# A minibinder on a four-helix bundle from Bacteroidales

The binder covers a mostly helical surface on a four-helix bundle protein from Bacteroidales. Arginines and lysines line much of this surface, around a patch of alanine, valine and isoleucine. The target sequence may be one domain of a larger protein.

Target: MNYENLPVYKATFDLLLFVYRNTTRMQREYRYTLAEETKRALQEVLVAIYRANLTAEKLPHIEEARRELVRVRTLFRLMRELKQLSKGQQALVVEGIAEISKQLAAWEKYVKKNKEGERGE

Starting minibinder, 81 residues: MTLEDLEKLAAENPELGEKLELAIDYALVKKDGDDDDDDDDDDLEEYLEAVIKLSVEFVEKNPDADSVDALKAFKKIAKAQ

Folding the sequences together gives this model.
Amino acid sequence: MNYENLPVYKATFDLLLFVYRNTTRMQREYRYTLAEETKRALQEVLVAIYRANLTAEKLPHIEEARRELVRVRTLFRLMRELKQLSKGQQALVVEGIAEISKQLAAWEKYVKKNKEGERGE
Amino acid sequence: MTLEDLEKLAAENPELGEKLELAIDYALVKKDGDDDDDDDDDDLEEYLEAVIKLSVEFVEKNPDADSVDALKAFKKIAKAQ
């Protein structure tokens, strides 16, 4: 199916857009390092979601997305500590991460439940 | 509960750890309402330990709460501290 319609894809893409929109005026040294690393980590989450949608064996890709989300959260925390995000911006980031985390956890649970049902037969 | 105790709990329960990192991230947003670069580390650590303790209690009482629901509770906890 079209992965772009998945709520988790949309939430992740919106957070990636947030980074592109909100790091253009960051101090130059952080813009070329920290901001780029954050964009790359979010792109890896999107790629993992895309792969999970395309394959029957979804768990490894969902788990990869969750691992990359840990890296995303850490990079945003660092941006805030370095004063490169405002308080309001960081609050929006935390909300976005919570939404992505919710969707990945639900997807993982659904996939695990389906595998248990197959074995239980 | 200390931060060290949290690390042990998170290692035993990754889902709990993931939610508690949201609590920490939000608590840091609230505490950083002052623009002063010279934070008092003792006050911050005390604040975070209080938020973490109450957030752990919430998650333990509400094991089915998702990260969005948990974050809503963590915001209330952080504001009360």

All structures here are computed, and each effect on binding is a judgment drawn from how a structure prediction model rates the interface, with nothing measured.

The binder's second helix lays Glu15, Glu18, Glu21 and Asp25 against the target's Arg66, Arg73 and Arg77, with Leu22 and Val29 adding nonpolar contacts. Its fourth helix meets the target from Val94 to Lys102. Each mutant is made from the best design so far and compared with it, and mutations are always in the binder.

## The charged rim and the nonpolar patch

E21K + D66N is a far poorer predicted binder than the starting design. The binder's Glu21 lies against the target's Arg73 and forms a salt bridge with Arg77, while its loop residue Asp66 pairs with the target's Lys102. The mutant reverses one charge, removes the other and has no reliable docked position. Both changes plausibly weaken attraction to a basic surface, but their shares cannot be separated.

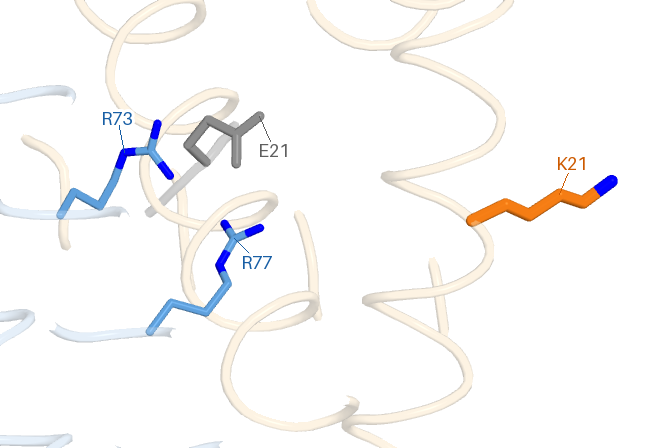
E21K laid onto the earlier pose near Arg73 and Arg77, with the old side chain gray, the new one orange and target residues blue. Each close-up shows one of several predicted models, with close polar atoms joined by dashes; the text follows the consensus of the predictions, so the two can differ.

With V29I + V68D, the result is a much poorer predicted binder. Val29 normally rests on the target's Lys87 and Gln90, and Val68, in the fourth helix, on Ala98, Glu99 and Lys102. The model cannot place the mutant with confidence. Isoleucine adds only one carbon, whereas aspartate brings a negative charge toward Glu99, so V68D is the likelier culprit, though it is not tested alone.

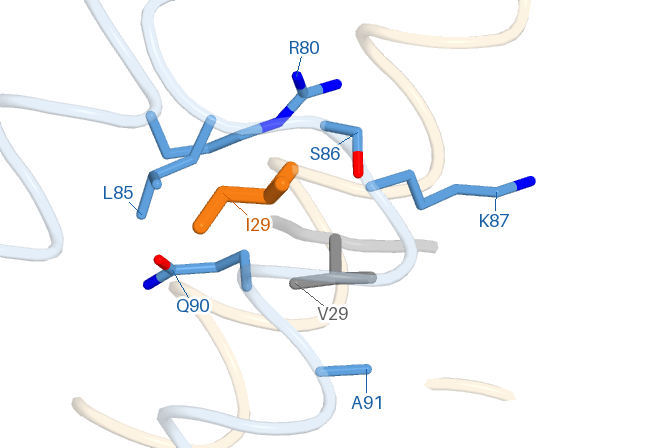
V29I laid onto the earlier pose, with target residues including Lys87, Gln90 and Ala91.

L22N on its own makes a far poorer predicted binder. Leu22, in the second helix, sits on the target's Ile97 and Ala98, and with asparagine there the docking becomes uncertain. The two side chains are similar in size, which suggests that this patch is a poor place to shield a polar amide from water.

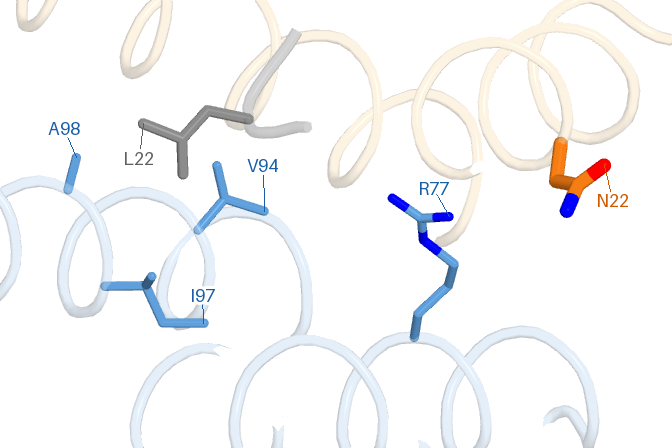
L22N laid onto the earlier pose beside the target's Arg77, Val94, Ile97 and Ala98.

## The loop before the second helix

N13D is a better predicted binder and becomes the best design so far. Neither asparagine nor aspartate at this loop position makes a lasting contact with the target, so contacts do not explain the gain. An extra negative charge might favor the basic surface from a distance or steady the start of the helix. Asp13 is carried forward.

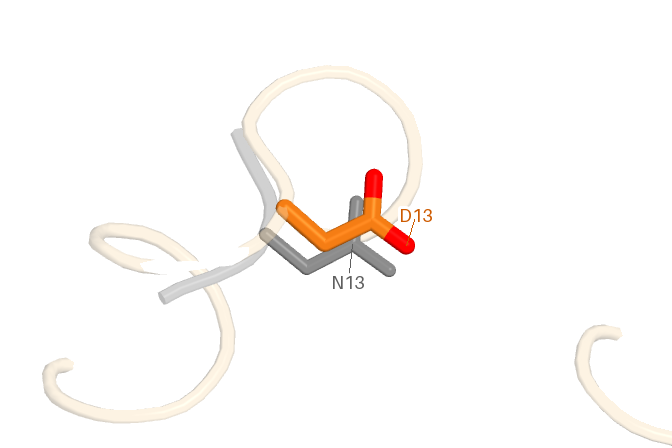
N13D, with no target residue close enough to be drawn.

## Around the target's arginines

E18R + D32E gives a much poorer predicted binder. The binder's Glu18 forms a salt bridge with the target's Arg66 and a hydrogen bond to Ser101, and its loop residue Asp32 pairs with Lys83. No dependable arrangement emerges for the mutant. D32E keeps its charge, while E18R sets arginine against arginine, making repulsion a reasonable but unproven explanation.

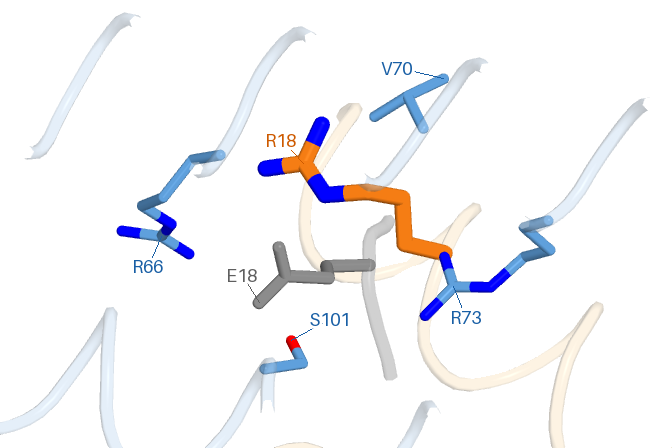
E18R with the target's Arg66, Val70, Arg73 and Ser101.

The mutant E21R + L28W is a far poorer predicted binder. It replaces the glutamate that pairs with the target's Arg77 and enlarges Leu28, a second-helix residue now lying against Arg80. Its placement is unresolved. As with lysine earlier, a positive charge at position 21 probably conflicts with Arg73 and Arg77, although the bulky tryptophan may also interfere.

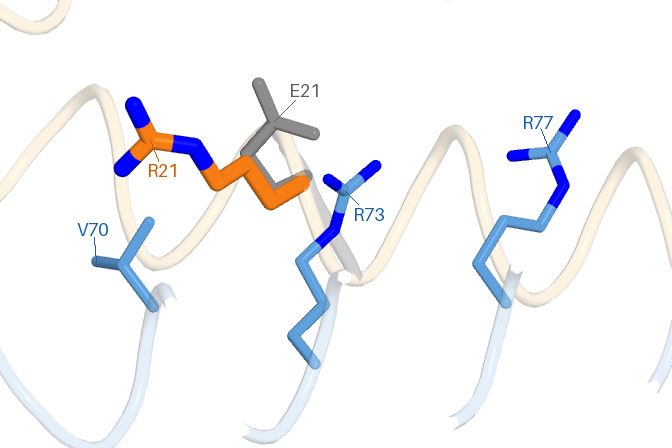
E21R with the target's Val70, Arg73 and Arg77.

E18D yields a much poorer predicted binder. Where Glu18 bonds to the target's Arg66 and Ser101, Asp18 only grazes those two residues, Val70 and Arg73. The charge is unchanged and the side chain is just one methylene shorter. The inference is that this position needs reach as well as negative charge.

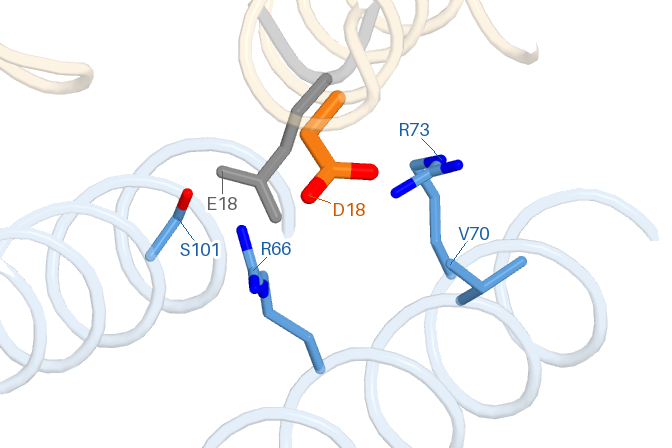
E18D with the target's Arg66, Val70, Arg73 and Ser101.

For L22E, the outcome is a far poorer predicted binder. Leucine's contact with the target's Ile97 and Ala98 gives way to a complex the model cannot settle. Although the surrounding surface is basic, these two residues offer a carboxylate no partner, and burying it against them is probably costly.

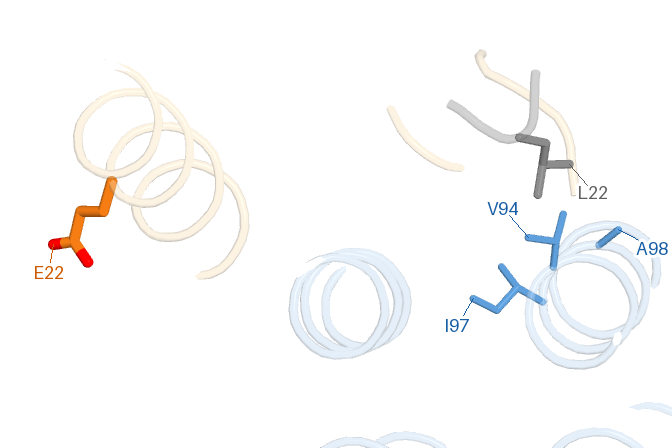
L22E laid onto the earlier pose beside the target's Val94, Ile97 and Ala98.

E18D + Y26E is a much poorer predicted binder. It shortens the side chain that reaches the target's Arg66 and Ser101, and puts a charge in place of Tyr26, a second-helix residue that just brushes Val94. The docking is uncertain. Since E18D alone is already very damaging, this mutant says little about position 26.

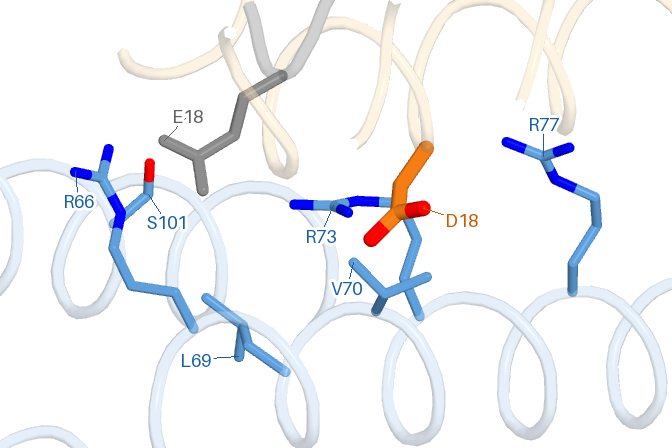
E18D laid onto the earlier pose, with target residues including Arg66, Arg73 and Ser101.

Combining E15V + D25S produces a far poorer predicted binder. Glu15 pairs with the target's Arg66, though it also sits near the like-charged Glu108, and Asp25 now bridges both Arg73 and Arg77. The mutant loses both acids and has no trustworthy binding position. Any relief of repulsion from Glu108 appears too small to offset the lost salt bridges.

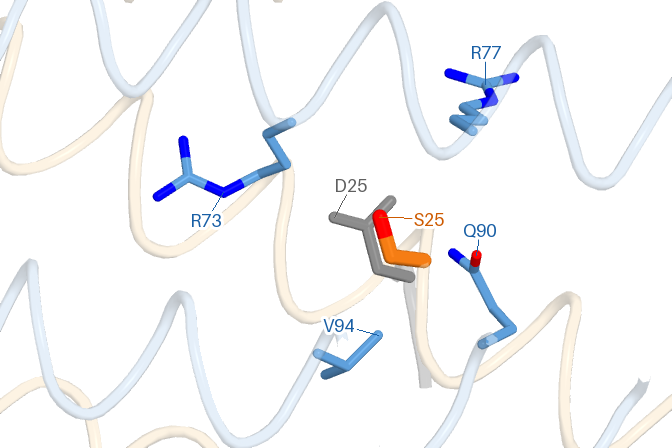
D25S with the target's Arg73, Arg77, Gln90 and Val94.

## The faces of the two contact helices

V68E + K75M, both in the fourth helix, is a much poorer predicted binder. Val68 lies on the target's Ala98, Glu99 and Lys102, and Lys75 forms a salt bridge with Glu95. The model finds no convincing fit for the mutant. Methionine cannot keep that bridge, and Glu68 may be repelled by Glu99, so added negative character seems ill suited to this more acidic stretch of the target.

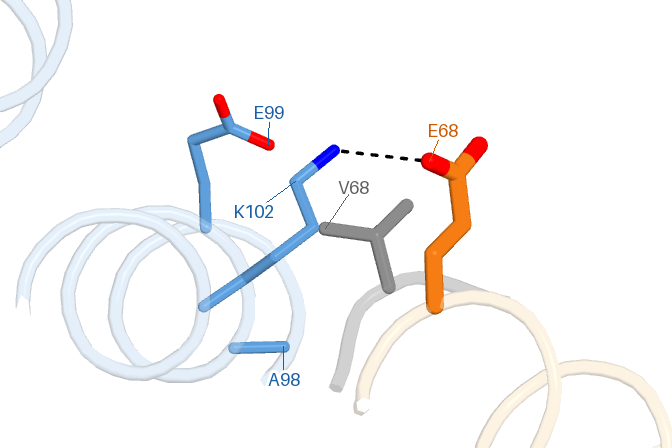
V68E with the target's Ala98, Glu99 and Lys102.

The single mutation D25N leaves a far poorer predicted binder. Asp25 pairs with the target's Arg73 and Arg77, whereas the asparagine version cannot be docked reliably. Asparagine keeps nearly the same shape and can still form hydrogen bonds, so the charge itself is probably what matters.

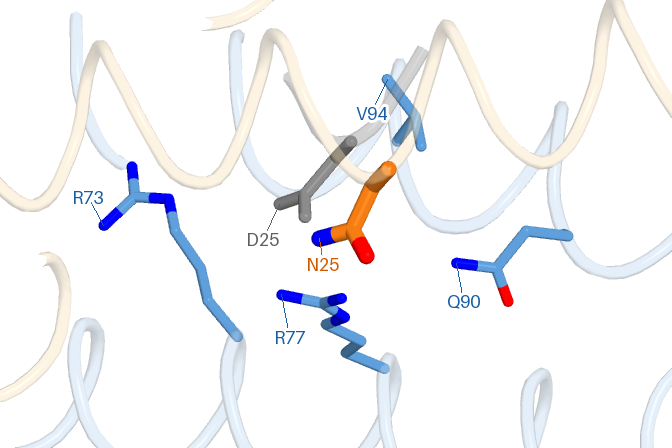
D25N with the target's Arg73, Arg77, Gln90 and Val94.

From E18Y + L22T comes a much poorer predicted binder. The mutant gives up the carboxylate that meets the target's Arg66 and Ser101 and the leucine that covers Ile97 and Ala98, and its position on the target is unclear. Tyrosine has length without charge, and threonine is smaller and more polar than leucine. Either change could account for the loss.

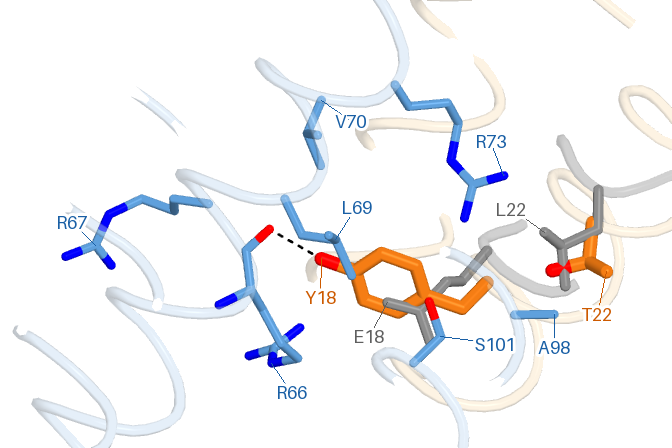
E18Y + L22T with target residues including Arg66, Arg73, Ala98 and Ser101.

Y26W + D43E is a far better predicted binder and takes over as the best design so far. Tyr26 makes only glancing contact with the target's Val94, but Trp26 settles onto both Ala91 and Val94. Position 43, in the third helix, has no persistent target contact before or after. The larger ring probably covers more nonpolar surface, although a contribution from D43E cannot be excluded. Both mutations are carried forward.

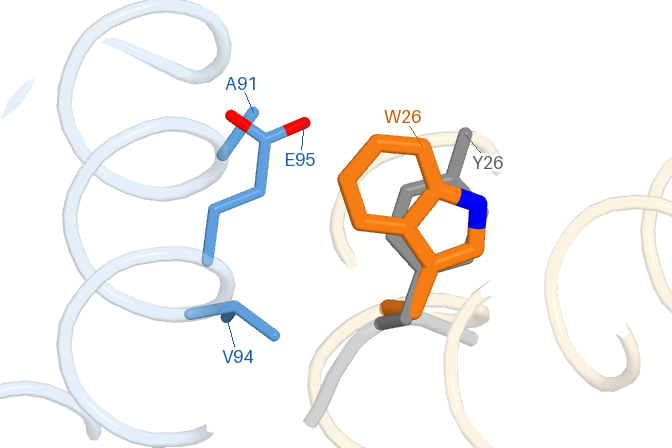
Y26W with the target's Ala91, Val94 and Glu95.

L22A makes a much poorer predicted binder. With alanine in place of the leucine that meets the target's Ile97 and Ala98, the model loses confidence in the docking. Alanine is nonpolar and favors helices, so those properties alone seem insufficient. Taken with the asparagine, glutamate and threonine mutants, this suggests a need for both hydrophobic character and bulk.

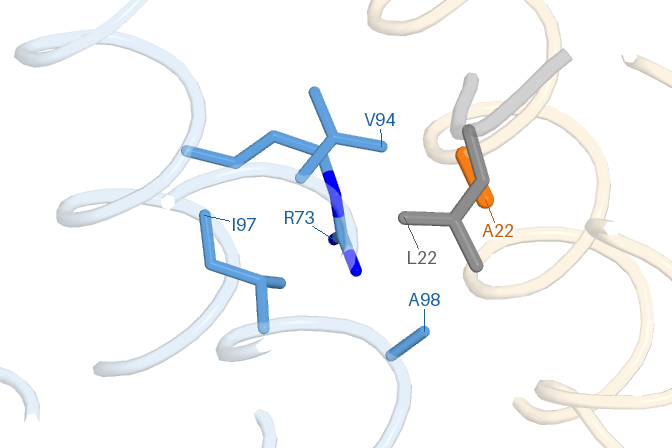
L22A with the target's Arg73, Val94, Ile97 and Ala98.

## The polar contacts and the periphery

S67H is a far poorer predicted binder. Ser67, near the start of the fourth helix, fits against the target's Ala98 and Lys102 and forms a hydrogen bond to Ser101. The histidine mutant has no well-defined placement. In this sequence context, the larger ring may be hard to accommodate or may not make up for the hydroxyl.

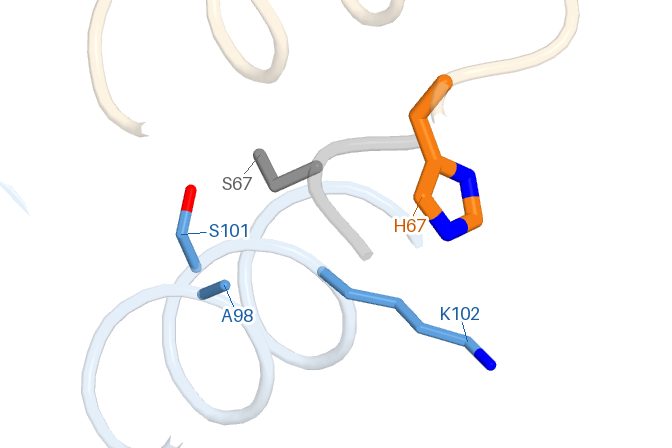
S67H laid onto the earlier pose beside the target's Ala98, Ser101 and Lys102.

With D25T, the design is a much poorer predicted binder. In the best design so far, Asp25 forms a salt bridge with the target's Arg77, and the threonine mutant lacks a credible docked position. Serine, asparagine and threonine are all polar but neutral, which points to charge as the missing property.

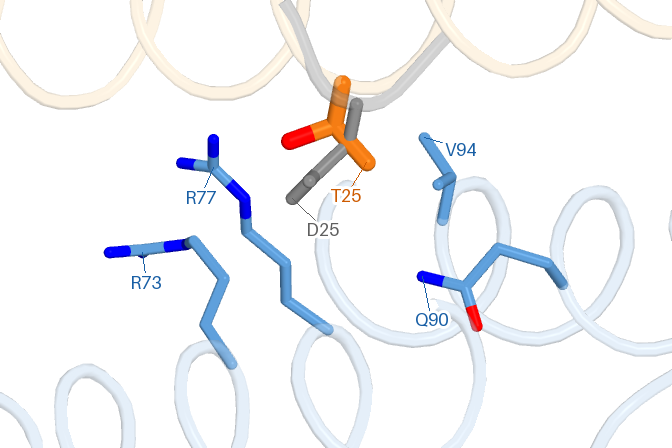
D25T with the target's Arg73, Arg77, Gln90 and Val94.

K30V + S67H is a better predicted binder, and both mutations enter the best design so far. Lys30, in the second helix, has no stable target contact, whereas Val30 makes a backbone hydrogen bond to the target's Lys87. His67 lies against Ala98, Ser101 and Lys102, without serine's hydrogen bond. Elsewhere, the binder's Asp25 gains contact with Val94, Leu28 with Arg80, and Asp32 forms a hydrogen bond to Gln90. Glu18 loses its bond to Ser101, and Leu71 leaves Ala98.

Because S67H alone is so damaging in the same background, K30V is what turns the result around. Removing a positive charge near the target's Lys87 may let the binder settle slightly differently and make room for histidine. K30V is not tested alone, so it is unknown whether His67 helps or is merely tolerated.

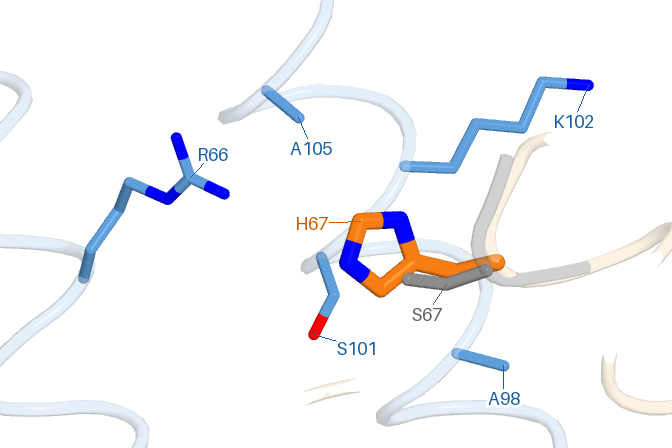
S67H with the target's Arg66, Ala98, Ser101, Lys102 and Ala105.

E46K + L54E is neither a better nor a poorer predicted binder to any clear degree, and is not carried forward. Both positions lie in the third helix, and neither holds a contact with the target before or after. That plausibly explains why such large chemical changes make so little difference.

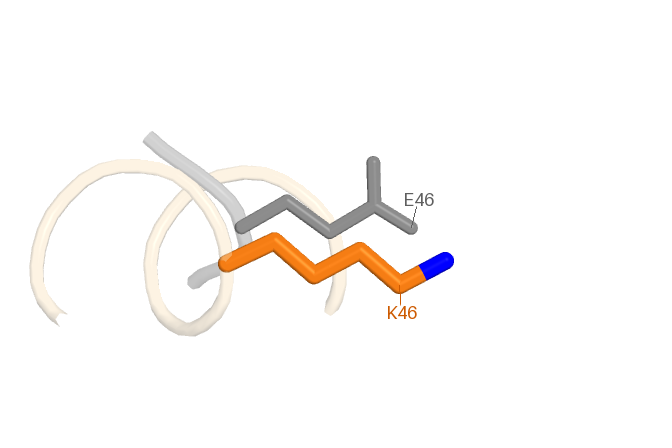
E46K, with no target residue close enough to be drawn.

## The whole interface

The best design overall carries N13D + Y26W + K30V + D43E + S67H. It is a far better predicted binder than the starting design, and its interface is modelled with confidence.

Final minibinder: MTLEDLEKLAAEDPELGEKLELAIDWALVVKDGDDDDDDDDDELEEYLEAVIKLSVEFVEKNPDADHVDALKAFKKIAKAQ

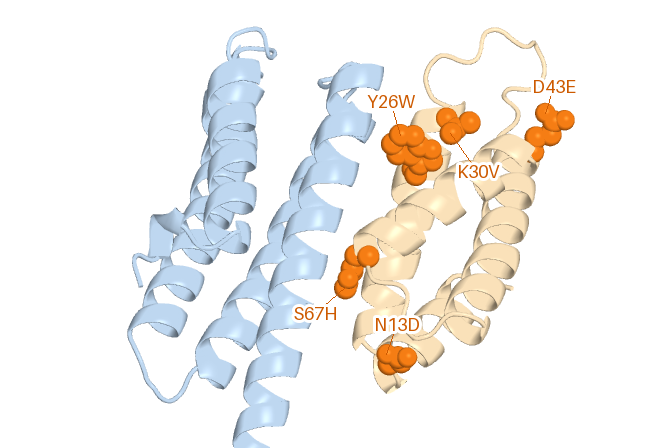
The final complex, with the target pale blue, the binder pale orange and the side chains that differ from the start as orange spheres.

The predictions favor a binder that sets acids against the target's arginines and hydrophobic bulk on the patch beside them. The clearest preferences, each supported by single mutations, are a full-length glutamate at binder position 18 for the target's Arg66, a negative charge at position 25 for Arg77, and leucine at position 22 over Ala98.

Evidence from paired mutations also favors Glu21 facing the target's Arg73 and Arg77, a large aromatic ring at position 26 over Ala91 and Val94, and valine in place of lysine at position 30, near Lys87. Around the fourth helix, the favored design keeps the binder's Asp66 paired with the target's Lys102, nonpolar Val68 on Ala98 and Glu99, and Lys75 paired with Glu95. His67 is supported only in the company of Val30.

The changes to avoid, on these predictions, are shortening Glu18, neutralizing Asp25, and making position 22 small or polar. Positive charges facing the arginines and acids at position 68 also appear unfavorable, though they are seen only alongside other mutations.